# A helical minibinder against an actinomycete methyltransferase

The starting design was a 69-residue minibinder with two helices, modelled against a methyltransferase family protein from Actinomycetes.

Target sequence, possibly one domain of the protein: MNGVRARLMSTLAGQLGNPHGVLGKGVAFMLNRGNRRAIAAAVTAAAITEGETVADLGFGGGAGIALLLERVGAEGVVHGIELSADMLARARSGYRREIASGRLRLAEGSLAALPLADDSLDAAITVNTLYFVPELDAVCAELARVLRPGGRVVVGIGDPDTMAKLPFTPYGFTLRPVADVVAALEKSGCAVAHEQLPNPPIPHHLLVATKGS

Starting binder: GKPESEMTPEEKREYYRQIQIAVIREMLSGEREYKERLERNGDATPEEMAKVERQIAYLEQVLAELESQ

Structure prediction before any mutation:
Amino acid sequence: MNGVRARLMSTLAGQLGNPHGVLGKGVAFMLNRGNRRAIAAAVTAAAITEGETVADLGFGGGAGIALLLERVGAEGVVHGIELSADMLARARSGYRREIASGRLRLAEGSLAALPLADDSLDAAITVNTLYFVPELDAVCAELARVLRPGGRVVVGIGDPDTMAKLPFTPYGFTLRPVADVVAALEKSGCAVAHEQLPNPPIPHHLLVATKGS
Amino acid sequence: GKPESEMTPEEKREYYRQIQIAVIREMLSGEREYKERLERNGDATPEEMAKVERQIAYLEQVLAELESQ
Repeated sequence: MNGVRARLMSTLAGQLGNPHGVLGKGVAFMLNRGNRRAIAAAVTAAAITEGETVADLGFGGGAGIALLLERVGAEGVVHGIELSADMLARARSGYRREIASGRLRLAEGSLAALPLADDSLDAAITVNTLYFVPELDAVCAELARVLRPGGRVVVGIGDPDTMAKLPFTPYGFTLRPVADVVAALEKSGCAVAHEQLPNPPIPHHLLVATKGS
Repeated sequence: GKPESEMTPEEKREYYRQIQIAVIREMLSGEREYKERLERNGDATPEEMAKVERQIAYLEQVLAELESQ
């Protein structure tokens, strides 16, 4: 019996301390899902009003979807875009009623190739997702494309210097200076306001990008 | 806190352990919120409920190991 428990504990410890493979992806998923303060702040910064059409781009565990559904009200629409089949399946299970009513629309997609029409969103959030898409210019072009003129997207990222110190971020994360992300958003036609969140243990940056006329 | 470059190996292990604890606590909170949503909706299959319960139990076990050192 000690051998079974020892193998379980060794596997658990190895998964948490192993910088490669499944645990790295699990930690990346958790950072997106578990930073509810950053998600709530992004939803607030998106300045959503009732009846709007909005999106959570890379919605992970769905905390942003829940907040967006509250903000847009019964007449609004929330799009949830996620690349993970597991996260899509969980959201389909957890939001059956909202999907059936048409308030929530889920689709598989990457930030670099969003399954959304030109000028279709009033607002969007994408929090702790940018690290997993290496084509920054393509992402920012897609964000600008899907927003209506005057629409806004909030890009939330953990502070890159703080993130670089963590043992798991060398594996699957593309960390970028905040200024590079701002410049790419501006290049795509957005005006950017930069807000900082001193979120323990990882401070966050919110980049509120407003699409020009 | 002192810069990581000035930490002893023991201080680095404790720093990373505390980050891991914070990470696991956030994951656990998210799983519990999802479970509560399934319960409120009342239409989760036994398989869906069992899956989230297994994930919670796994994370609780990992957290206990990290906290016990």

The binder's first helix made most of the contacts. Its Tyr16 and Ile19 rested on a target loop at Pro167 and Leu166. Farther along, acidic side chains met the target's Arg33, Arg36 and Arg90, while the connecting loop and second helix reached target Arg96.

All structures and outcomes here came from computer prediction, not laboratory measurement. Each mutant was made from the best design so far and compared with it.

## The arginine-rich face and the second helix

The first mutant changed glutamate 48 to arginine, and the predicted effect was negative. Glu48 had formed a hydrogen bond with target Ser93 and a salt bridge with target Arg96. The mutant could not be placed reliably, plausibly because it set one positive charge against another.

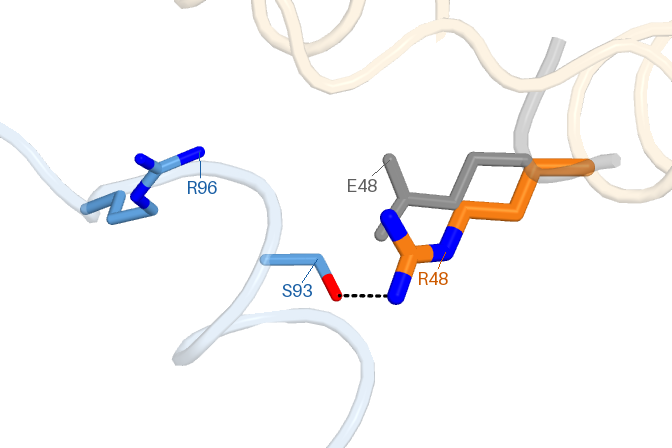
Glutamate 48 to arginine beside target Ser93 and Arg96, with the old side chain gray, the new one orange and target residues blue. Only one of the repeated predictions is pictured each time, with dashes for its possible hydrogen bonds; only those that persist from model to model count as bonds in the text.

Changing glutamate 31 to glutamine and arginine 40 to proline had a strongly negative predicted effect. Glu31 had paired with target Arg33 and Arg90, whereas Arg40 only grazed target Arg97. No dependable binding arrangement emerged. Glutamine removes a charge and proline can disrupt a helix, so either could have contributed.

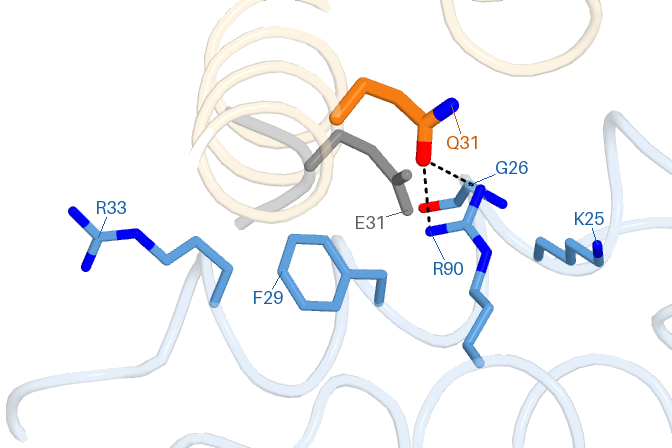
Glutamate 31 to glutamine, with target Phe29, Arg33 and Arg90.

For glutamate 65 to tyrosine, the predicted effect was neutral. Glu65, in the second helix, had no consistent partner, while the new ring lay against target Met9, Ser10 and Ala13. However, the binder shifted and lost hydrogen bonds to target Arg36, Arg90 and Arg96, perhaps cancelling the gain. The mutation was not kept.

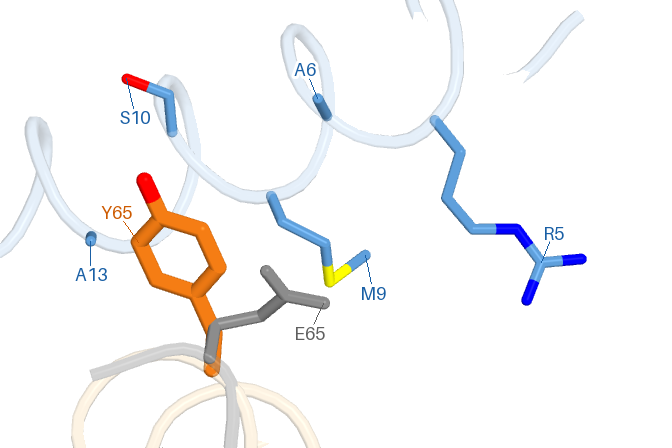
Glutamate 65 to tyrosine, with target Met9, Ser10 and Ala13.

On its own, glutamate 31 to glutamine gave a negative predicted effect. The binder's position became uncertain. Glutamine is about the size of glutamate but cannot form salt bridges, suggesting that charge mattered beside target Arg33 and Arg90.

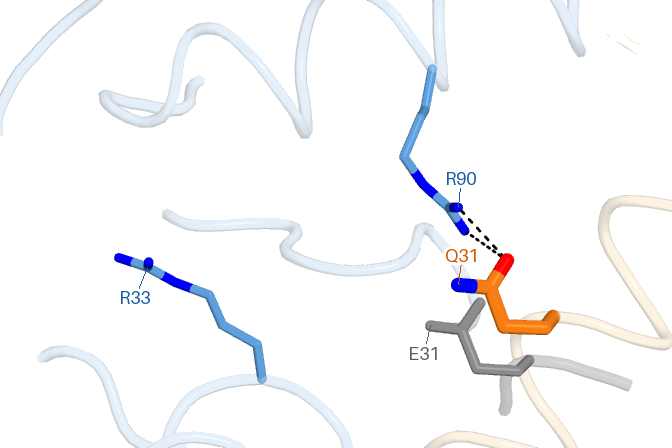
Glutamate 31 to glutamine between target Arg33 and Arg90.

The next mutant combined glutamate 4 to aspartate with glutamate 31 to histidine, and its predicted effect was negative. It had no reliable placement. Glu4 had only brushed target Lys165, so the likelier cause was histidine, a poor substitute for an acid facing arginines.

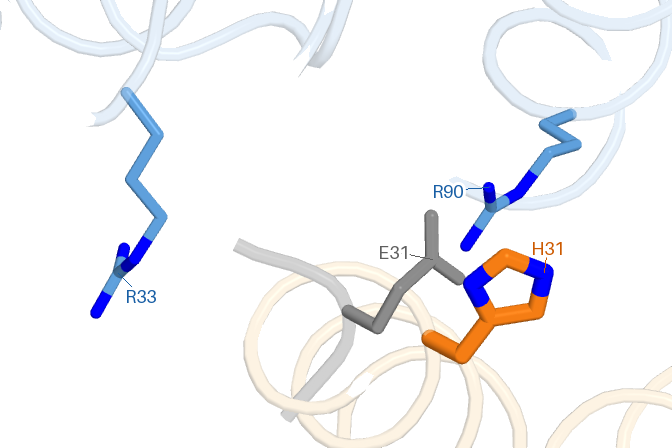
Glutamate 31 to histidine, with target Arg33 and Arg90.

Glutamate 31 to methionine, together with aspartate 43 to leucine, was negative in its predicted effect. Hydrophobic side chains replaced both Glu31 and the loop acid that had paired with target Arg96. The modelled arrangement was uncertain, and the cost of each lost charge could not be separated.

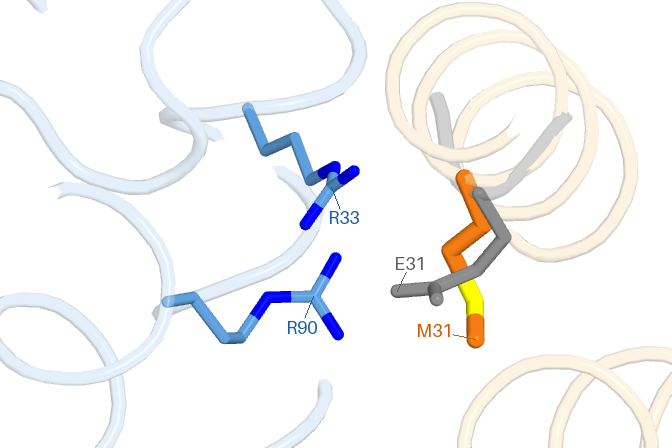
Glutamate 31 to methionine, laid onto the earlier design's pose, with target Arg33 and Arg90.

## The middle of the first helix

With tyrosine 34 changed to arginine and valine 62 to alanine, the predicted effect was negative. Tyr34 had lain against target Arg90 and hydrogen-bonded to its backbone, while Val62 had no regular partner. The mutant found no convincing placement. Trading a ring for a positive charge near Arg90 may explain this, though alanine could also have loosened the binder's fold.

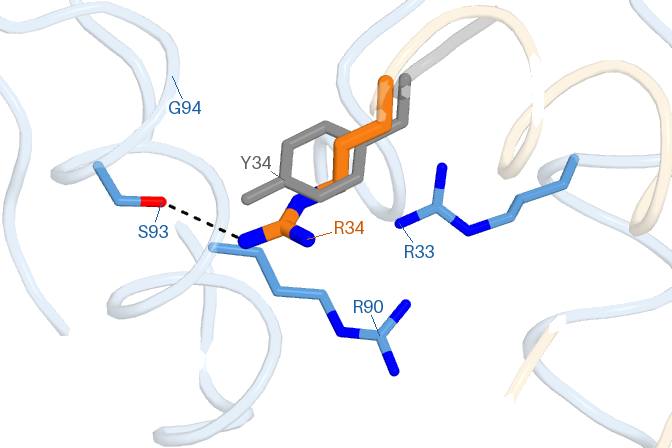
Tyrosine 34 to arginine, with target Arg33, Arg90, Ser93 and Gly94.

Mutating glutamate 26 to lysine and glutamate 48 to asparagine produced a strongly negative predicted effect. These acids had formed salt bridges with target Arg36 and Arg96, respectively. Reversing one charge and removing the other probably suited this positive surface poorly, and no trustworthy complex was obtained.

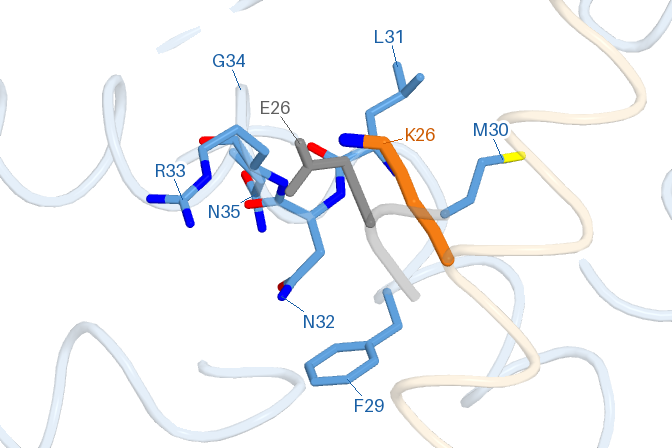
Glutamate 26 to lysine, with the target stretch from Phe29 to Asn35.

The pairing of methionine 27 to leucine and arginine 37 to lysine had a negative predicted effect. Met27 had touched target Met30. The binder's Arg37 had rested on target Gly94 and Tyr95, hydrogen-bonded to the Gly94 backbone and paired with target Glu98. Lysine keeps the charge but lacks arginine's flat, branched tip, which may have mattered. With both residues changed and the placement uncertain, the cause remained open.

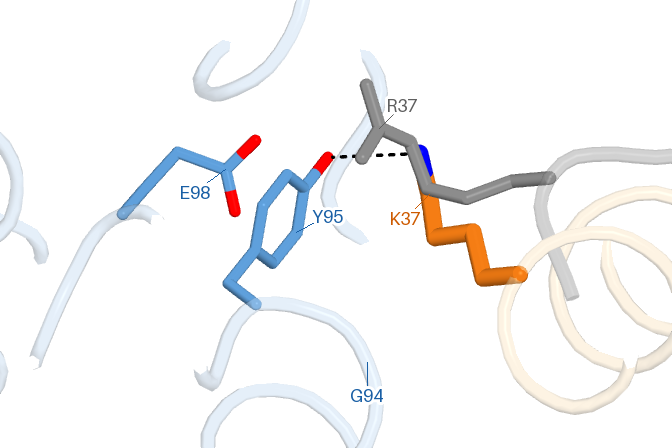
Arginine 37 to lysine, with target Gly94, Tyr95 and Glu98.

Methionine 27 to asparagine had a positive predicted effect. The smaller, polar side chain only skimmed target Phe29 and Met30, and the binder shifted. Its Tyr34 gained packing against target Gly94 and its Glu48 against target Ser93, although its Arg37 stopped packing on Gly94. The benefit may have come from this reseating, since asparagine itself touched so little. This mutant became the best design so far.

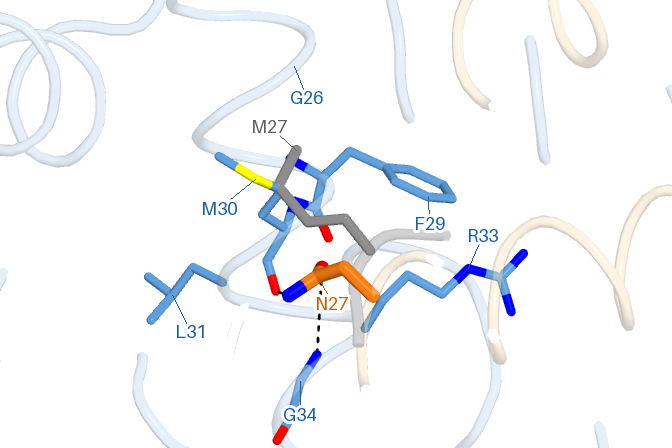
Methionine 27 to asparagine, with target Phe29, Met30, Arg33 and Gly34.

## The target's proline-containing loops and the flanking contacts

Next came tyrosine 15 to phenylalanine with valine 23 to asparagine, for a positive predicted effect. Tyr15 had made no lasting contact, but Phe15 settled against target Thr162, Lys165 and Leu166. Losing the hydroxyl may have suited the ring to their nonpolar parts. Position 23 had no steady target contact before or after. As the binder moved, its Lys2 gained a backbone hydrogen bond to target Lys165, and its Arg37 again packed on target Gly94. Neither mutation was tested alone, and both were carried forward.

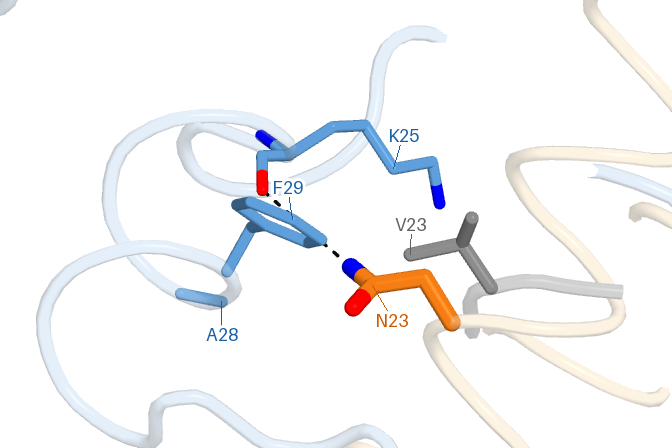
Valine 23 to asparagine, with target Lys25, Ala28 and Phe29.

The predicted effect of isoleucine 19 to valine plus glutamate 26 to aspartate was positive. Val19 kept isoleucine's contacts with target Leu166, Pro201 and Ile202. Glu26 had by then been resting on target Gly34 and Arg36, whereas Asp26 packed on Arg36 and hydrogen-bonded to its backbone. The binder shifted, bringing Phe15 onto target Pro201 and Ser29 onto target Arg36, while the Lys2 hydrogen bond disappeared. The shorter side chains may together have allowed a closer fit, and both were kept.

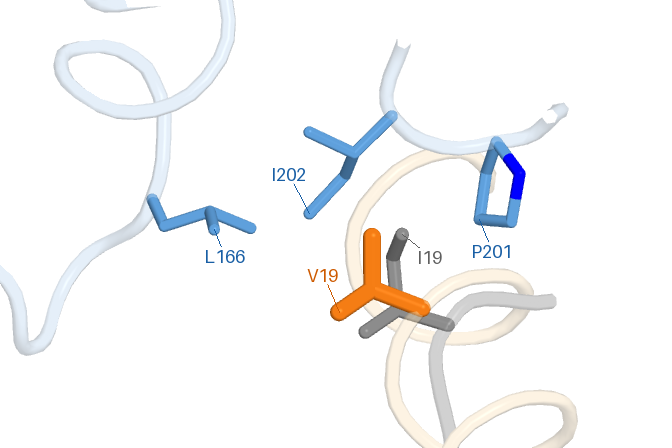
Isoleucine 19 to valine, with target Leu166, Pro201 and Ile202.

Glutamate 4 to aspartate and aspartate 43 to glutamate together had a neutral predicted effect. Position 4 lost its backbone hydrogen bond to target Lys165, and position 43 lost its salt bridge to target Arg96, each keeping only slight contact. New packing of the binder's Leu38 on target Ser93 may have compensated. Neither mutation was retained.

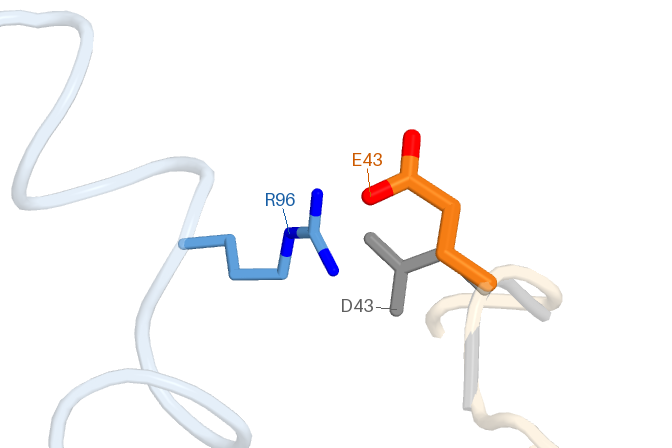
Aspartate 43 to glutamate beside target Arg96.

When glutamate 4 to aspartate was paired with alanine 22 to glutamate, the predicted effect was neutral. Asp4 lost hold of target Lys165. Glu22 kept alanine's contact with target Pro201 and added a salt bridge to the target's Arg37. The shifted binder also gained hydrogen bonds from its Arg40 and Asn41 to target Arg97 and Ser93. The contacts did not explain the lack of benefit, and the best design so far stayed in place.

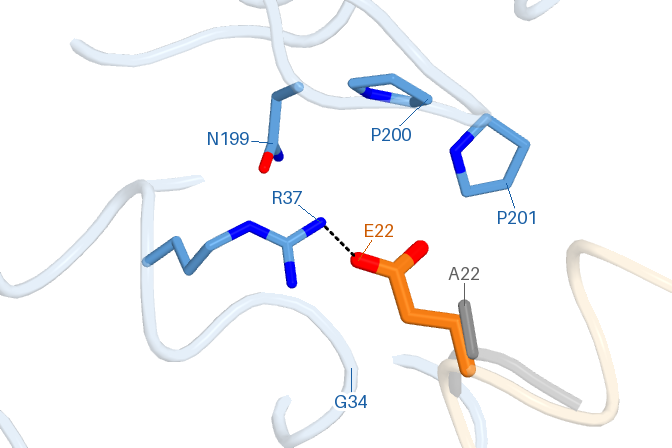
Alanine 22 to glutamate, with target Gly34, Arg37 and Pro201.

Changing phenylalanine 15 to isoleucine and valine 19 to histidine gave a negative predicted effect. Ile15 only grazed target Leu166, giving up the ring's broad contact. His19 touched target Leu166 and Phe168 but left Pro201 and Ile202. The binder's Asp26 gained contact with target Asn35, while its Ser29 and Arg37 lost packing on target Arg36 and Gly94. Poorer coverage of the hydrophobic patch was a likely cause, though the two mutations could not be judged separately.

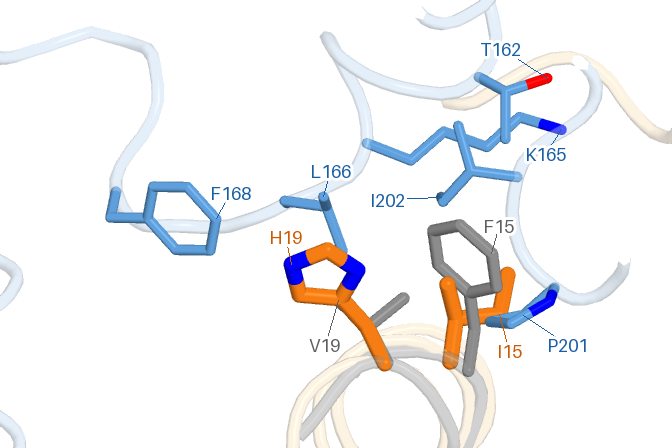
Phenylalanine 15 to isoleucine and valine 19 to histidine, with target Thr162, Lys165, Leu166, Phe168, Pro201 and Ile202.

## What this target wants from a binder

The best design overall carried Phe15, Val19, Asn23, Asp26 and Asn27. Its predicted improvement over the start was large, and its interface was modelled with confidence.

Final binder: GKPESEMTPEEKREFYRQVQIANIRDNLSGEREYKERLERNGDATPEEMAKVERQIAYLEQVLAELESQ

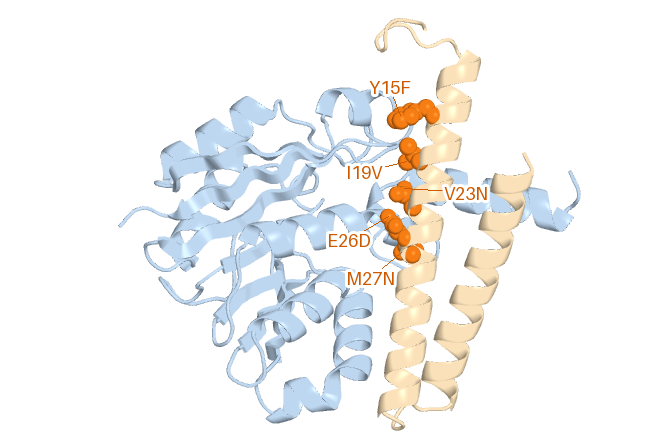
The final complex, with the target pale blue, the binder pale orange and the side chains that differ from the start as orange spheres.

The predictions favored hydrophobic coverage of the target loops around Leu166 and Pro201, supplied by the binder's Phe15, Tyr16 and compact Val19. Along the charged face, they favored acids at binder positions 31 and 48, opposite target Arg90 and Arg96, with Asp26 and Glu33 meeting target Arg36. The binder's Tyr34 and Arg37 combined packing with hydrogen bonds to the target backbone at Arg90 and Gly94. At position 27, small, polar asparagine was preferred to methionine.

The predictions argued against removing the charge at binder position 31, placing positive side chains opposite the target's arginines, or replacing the Phe15 and Val19 pair with isoleucine and histidine. New contacts at positions 22 and 65 brought no net predicted gain, so an added contact was best judged by how the whole binder sat afterward.